The target is a PadR N-terminal domain-containing transcription regulator from Thermotogae: MRHRGGRGFRGWWLASTILLLVAEKPSHGYELAERLAEFGIEIPGIGHMGNIYRVLADLEESGFLSTEWDTTVSPPRKIYRITPQGKLYLREILRSLEDMKRRIETLEERIKRVLQEE

The starting design is a 63-residue minibinder: LSDVDVRTLKFIRRQLEEQMDVLMYRIDKSELDSDEFEALADAVGGLLKQKIAINRILRRHAA

Two binder helices cover the site. Helix 1 runs past the target's Y30 and Y53 to a strand-and-loop surface formed by W69, P75, P76, R77 and K78. Helix 2 lies against a mostly helical surface that includes the target's A33, E34, M49, G50 and R54.

All structures and effects on binding are computed with a model rather than measured. Each mutation is made in the template, the best design so far, which is initially the starting sequence.

## Design 1: Q15K

Binder Q15, in helix 1, has no consistent contact with the target. With lysine in its place, predicted binding is unchanged. The lysine also finds no steady partner, which probably explains why the added charge matters little. The template keeps Q15.

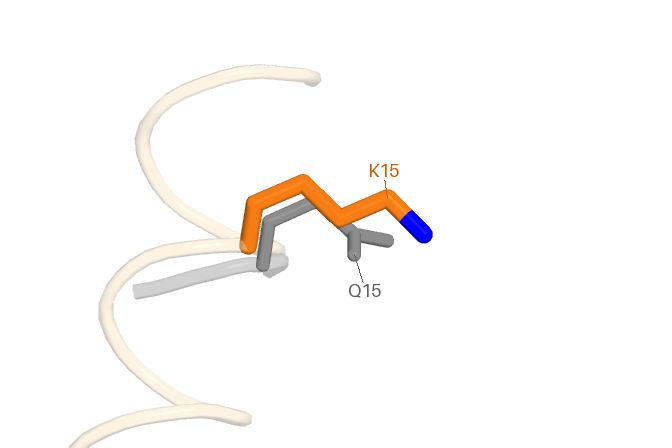
Q15K, with the old side chain in gray and the new in orange; target residues, blue in close-ups, are too distant to appear here. Each close-up shows one of several predicted models, with close polar atoms joined by dashes; the text follows the consensus of the predictions, so the two can differ.

## Design 2: E17V

Binder E17, in helix 1, only grazes target Y30. Valine is predicted to be tolerated, but is not adopted. It brushes target Y30 and R77, apparently too lightly to matter. Contacts that appear elsewhere, including a salt bridge from binder R59 to target E38, bring no net gain.

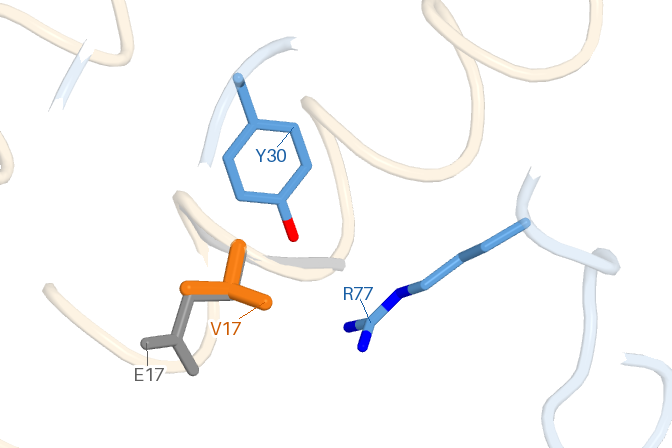
E17V beside target Y30 and R77.

## Design 3: K51L

In helix 2, binder K51 lies against target E34 and forms a salt bridge with it. When leucine replaces it, predicted affinity is far lower, and K51 stays. The model cannot place the mutant reliably on the target. A likely cause is the lost charge pair, since leucine offers only hydrocarbon to the carboxylate.

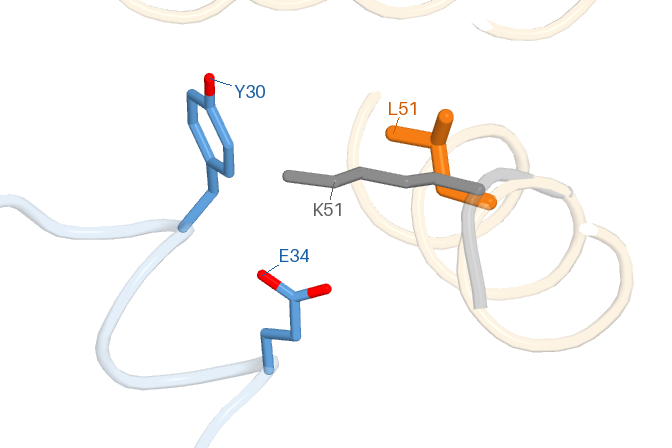
K51L with target Y30 and E34.

## Design 4: Y25F

Binder Y25, in helix 1, rests against target W69, P75 and P76. Removing its hydroxyl by mutation to phenylalanine leaves predicted binding about the same. Phenylalanine meets the same residues, suggesting that the ring does the work, as is common against tryptophan and proline. The template retains tyrosine.

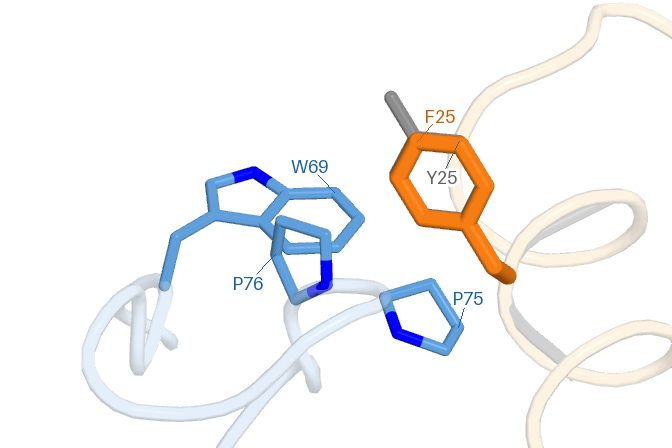
Y25F against target W69, P75 and P76.

## Design 5: M20I

The flexible side chain of binder M20, in helix 1, leans on target Y30. Isoleucine here is predicted to be damaging and is rejected. It still touches Y30, and binder R59 gains a salt bridge to target E38, so the contacts alone do not explain the loss. A shorter, β-branched side chain may fit the ring less well.

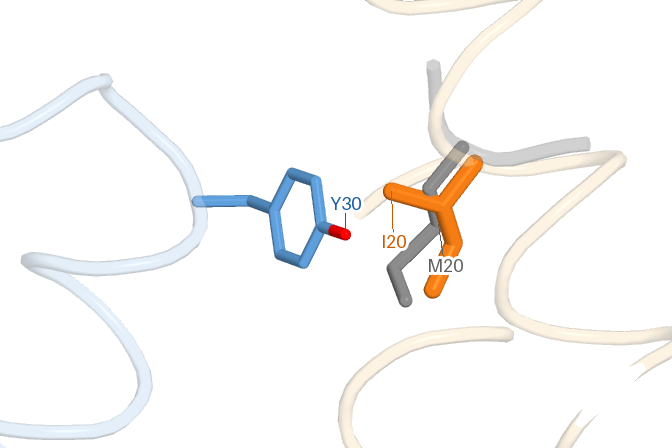
M20I next to target Y30.

## Design 6: E38N

Binder E38, in helix 2, forms a salt bridge with target R54. The change to asparagine is predicted to be neutral and is not carried forward. Asparagine hydrogen-bonds to the same arginine, so an uncharged polar partner appears able to stand in for the acid.

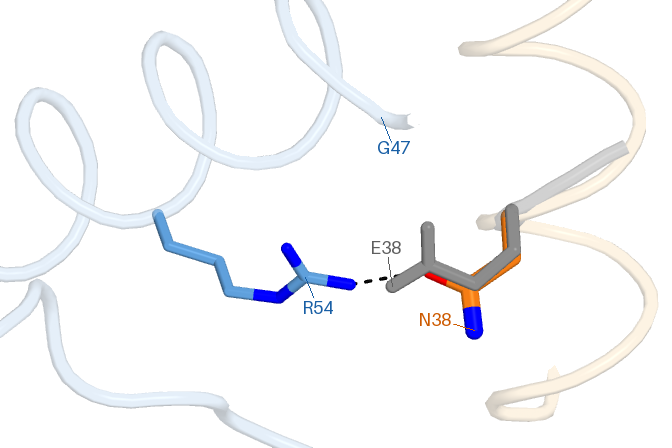
E38N with target G47 and R54.

## Design 7: D28W

Binder D28, late in helix 1, contacts target W69 and K78. Substituting tryptophan reduces predicted binding, and the template stands. The indole keeps those neighbors and reaches target Y53. Elsewhere, binder R59 pairs with target E38, while binder D42 loses its hydrogen bond to the backbone of target G47. The bulky fused rings may shift the binder at a cost that outweighs the added contact.

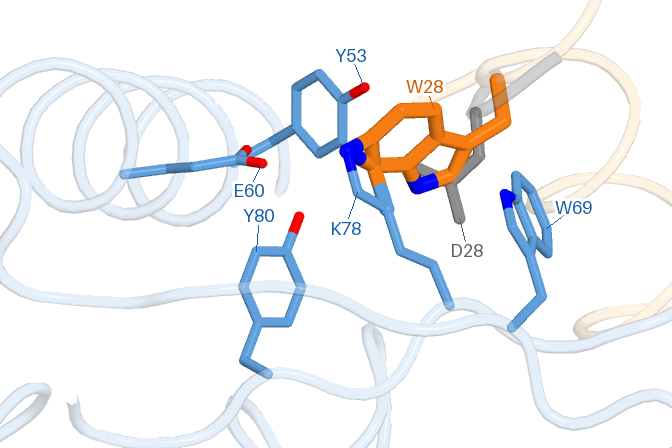
D28W among target Y53, E60, W69, K78 and Y80.

## Design 8: V44W

Binder V44, in helix 2, sits against target M49. Tryptophan at this position is predicted to be severely damaging, so valine remains. No dependable bound arrangement emerges from the model. The space between the helix and the target is probably too small for an indole.

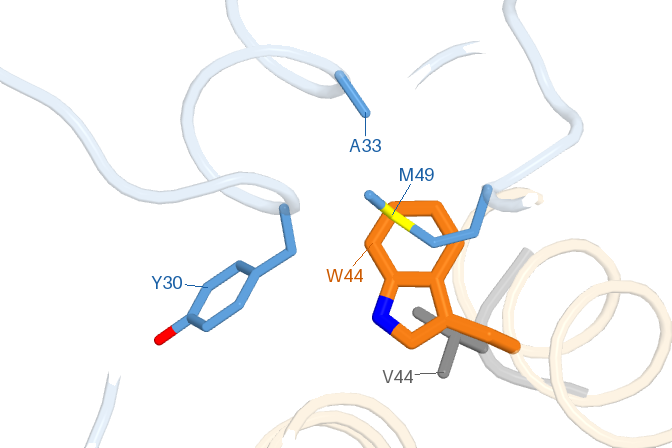
V44W with target Y30, A33 and M49.

## Design 9: L48M

One turn farther along helix 2, binder L48 covers target A33 and E34. Predicted affinity is lower with methionine, which is discarded. The new side chain keeps E34 but trades A33 for target Y30. Branched leucine may fill the surface over the small alanine better than a flexible, linear chain does.

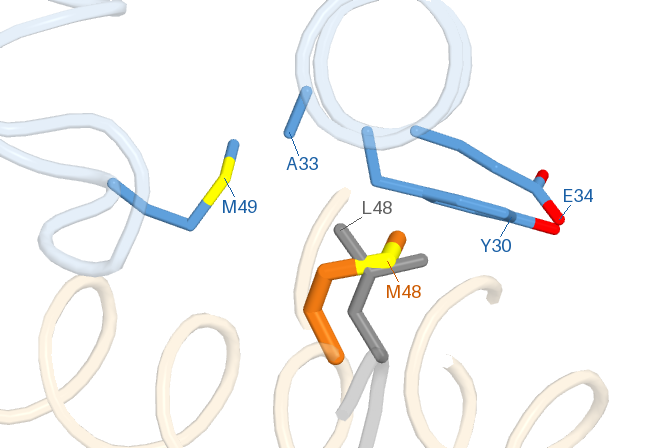
L48M near target Y30, A33, E34 and M49.

## Design 10: D28A

This mutation trims binder D28, which touches target W69 and K78, to alanine. Predicted binding is unchanged, as is the template. Alanine reaches only W69, binder K29 loses contact with that tryptophan, and binder D33 gains a salt bridge to target R54. The carboxylate at position 28 seems to contribute little in this template, although the new bridge could mask a loss.

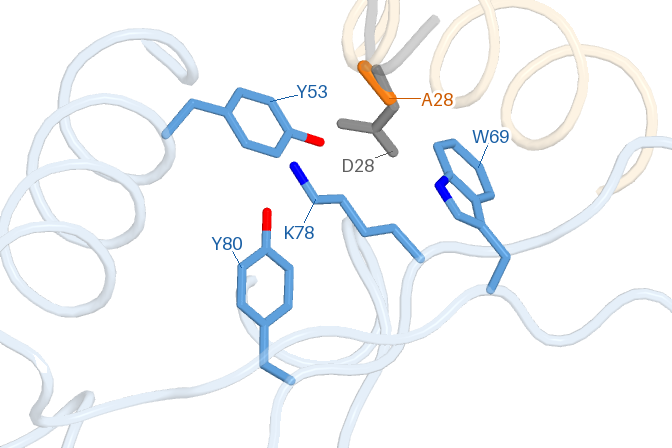
D28A with target Y53, W69, K78 and Y80.

## Design 11: D28Y

Tyrosine now takes the place of binder D28 beside target W69 and K78. The mutation is predicted to be tolerated, without a gain that would carry it forward. Tyrosine preserves both contacts and hydrogen-bonds to target Y80, but binder M24 loses touch with target G29 and Y30. These changes may roughly cancel.

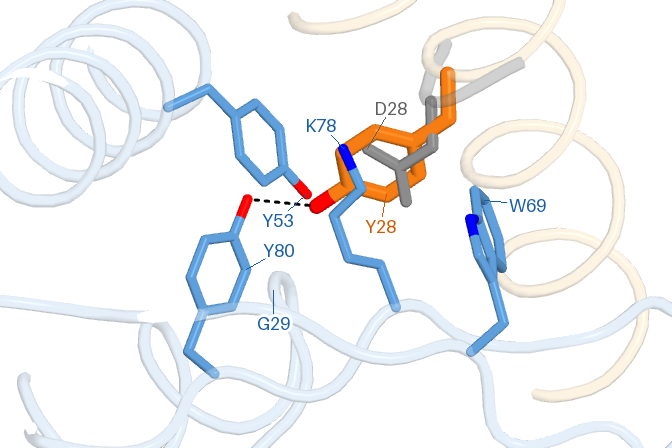
D28Y among target G29, Y53, W69, K78 and Y80.

## Design 12: M20W

Binder M20, the neighbor of target Y30, becomes tryptophan. Predicted binding is greatly reduced, and methionine is kept. The modelled complex is too uncertain for its contacts to be read. Together with M20I, the result suggests that hydrophobicity is not enough here, and that the site suits a slender, adaptable side chain.

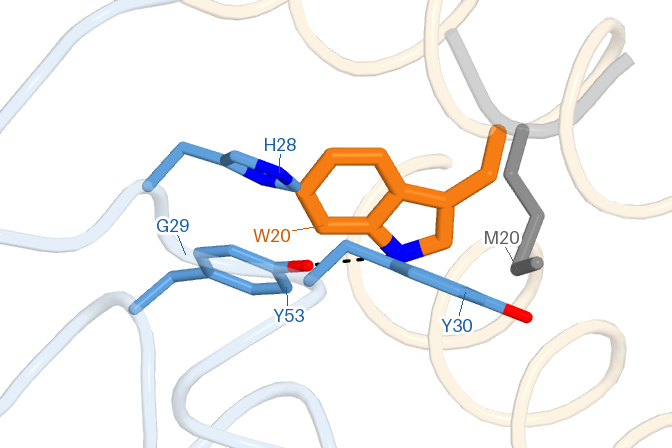
M20W with target H28, G29, Y30 and Y53.

## Design 13: M24E

Binder M24, in helix 1, nestles against target G29, Y30 and Y53. Replacing it with glutamate is predicted to be strongly advantageous, and this design becomes the template.

Glutamate retains that packing and adds hydrogen bonds to target H28 and Y53 and to the backbone of target G29 and Y30. The latter residues begin a helix, where backbone NH groups typically lack partners and welcome a negative charge. The likely source of the gain is that a carboxylate satisfies donors that methionine merely covers.

Elsewhere, salt bridges form from binder D28 to target K78 and from binder D33 to target R54. Binder K29 loses contact with target W69, and binder D42 loses its hydrogen bond to target G47.

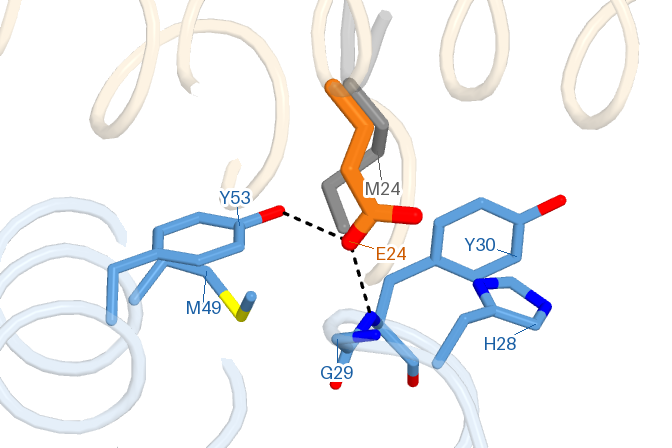
M24E among target H28, G29, Y30, M49 and Y53.

## Design 14: D28H

In the template carrying E24, binder D28 touches target W69 and forms a salt bridge with target K78. Mutation to histidine improves predicted binding, and the template now carries both M24E and D28H.

The imidazole lies against target Y53, W69 and K78. Binder K29 regains target W69 and binder V44 reaches target Y30, while the salt bridges from binder positions 28 and 33 disappear. A compact ring may fit this aromatic neighborhood without the crowding suspected for tryptophan. However, the other substitutions at position 28 are made alongside M24, so histidine's advantage could depend on E24.

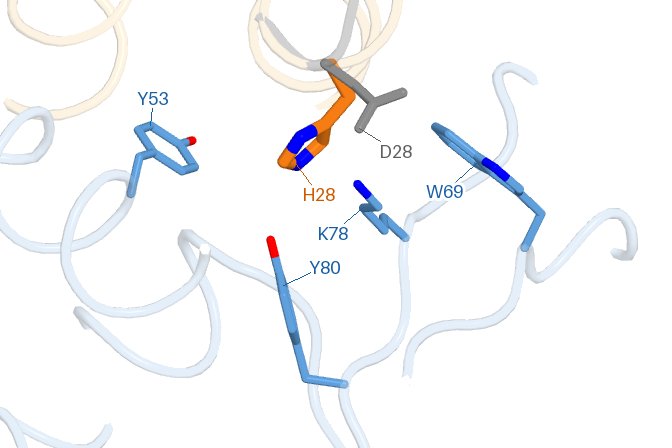
D28H with target Y53, W69, K78 and Y80.

## Design 15: M20I

Binder M20 still rests on target Y30 in the doubly mutated template. With isoleucine, predicted affinity is much lower, and the mutation is dropped. Position 20 keeps its contact, but helix 2 sits differently: binder V44 leaves target Y30, binder L48 exchanges target A33 for Y30, and binder N55 loses its hydrogen bond to target E34. A poor fit of the branched side chain may thus spread to the neighboring helix.

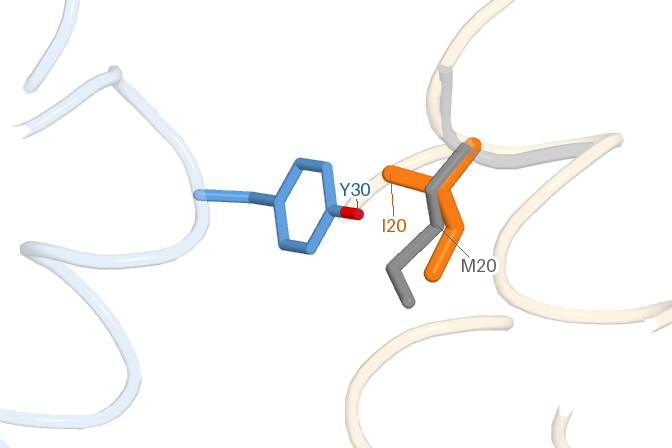
M20I beside target Y30.

## Design 16: Y25F

Binder Y25, still against target W69, P75 and P76, is changed to phenylalanine in the same template. The mutation is predicted to be tolerated but offers no advantage, so tyrosine stays. The ring keeps the same partners, again suggesting that the hydroxyl is dispensable.

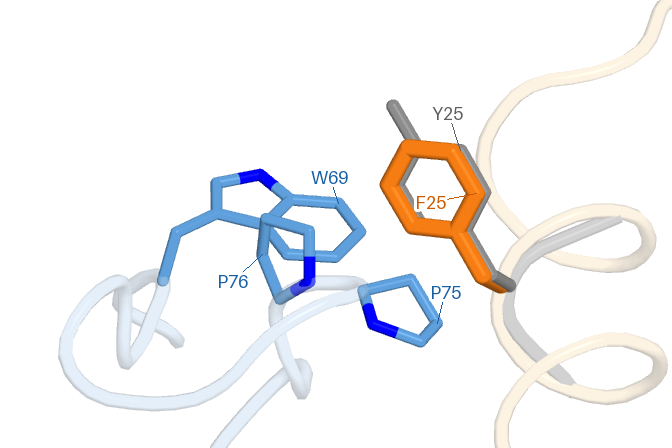
Y25F with target W69, P75 and P76.

## What the target favors

The best design carries M24E and D28H, and its predicted binding is far better than that of the start, with a confidently modelled interface: LSDVDVRTLKFIRRQLEEQMDVLEYRIHKSELDSDEFEALADAVGGLLKQKIAINRILRRHAA

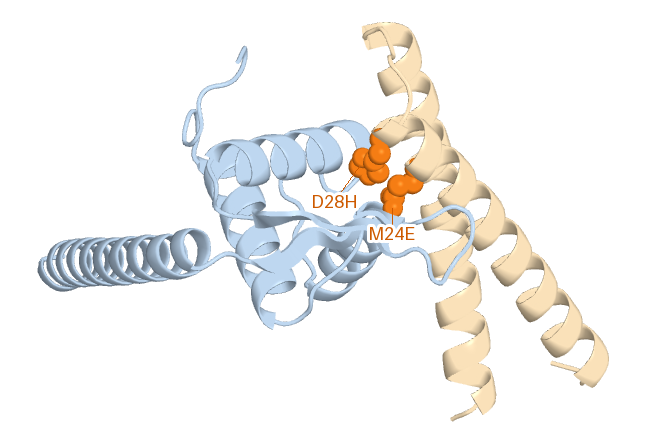
The final complex, with the target in pale blue, the binder in pale orange and the side chains introduced by M24E and D28H as orange spheres.

On binder helix 1, the predictions favor glutamate at position 24, where it accepts hydrogen bonds from target H28, Y53 and the G29–Y30 backbone. Alongside it, they favor histidine at binder position 28, against target Y53, W69 and K78. Flexible methionine is preferred at position 20, on target Y30, and either tyrosine or phenylalanine serves at position 25. Binder D21 hydrogen-bonds to target Y30 and pairs with target R77, although no mutation tests its importance.

On helix 2, the predictions favor compact valine at position 44 against target M49, leucine at 48 over target A33, and positively charged lysine at 51 opposite target E34. Binder position 38 can meet target R54 with either glutamate or asparagine.

The changes to avoid, according to the predictions, are tryptophan at binder positions 20, 28 or 44, isoleucine at 20, methionine at 48, and leucine in place of the charge at 51. Added bulk alone brings no predicted benefit. The largest gain comes from a side chain of similar size that keeps the existing packing and also meets the target's polar groups.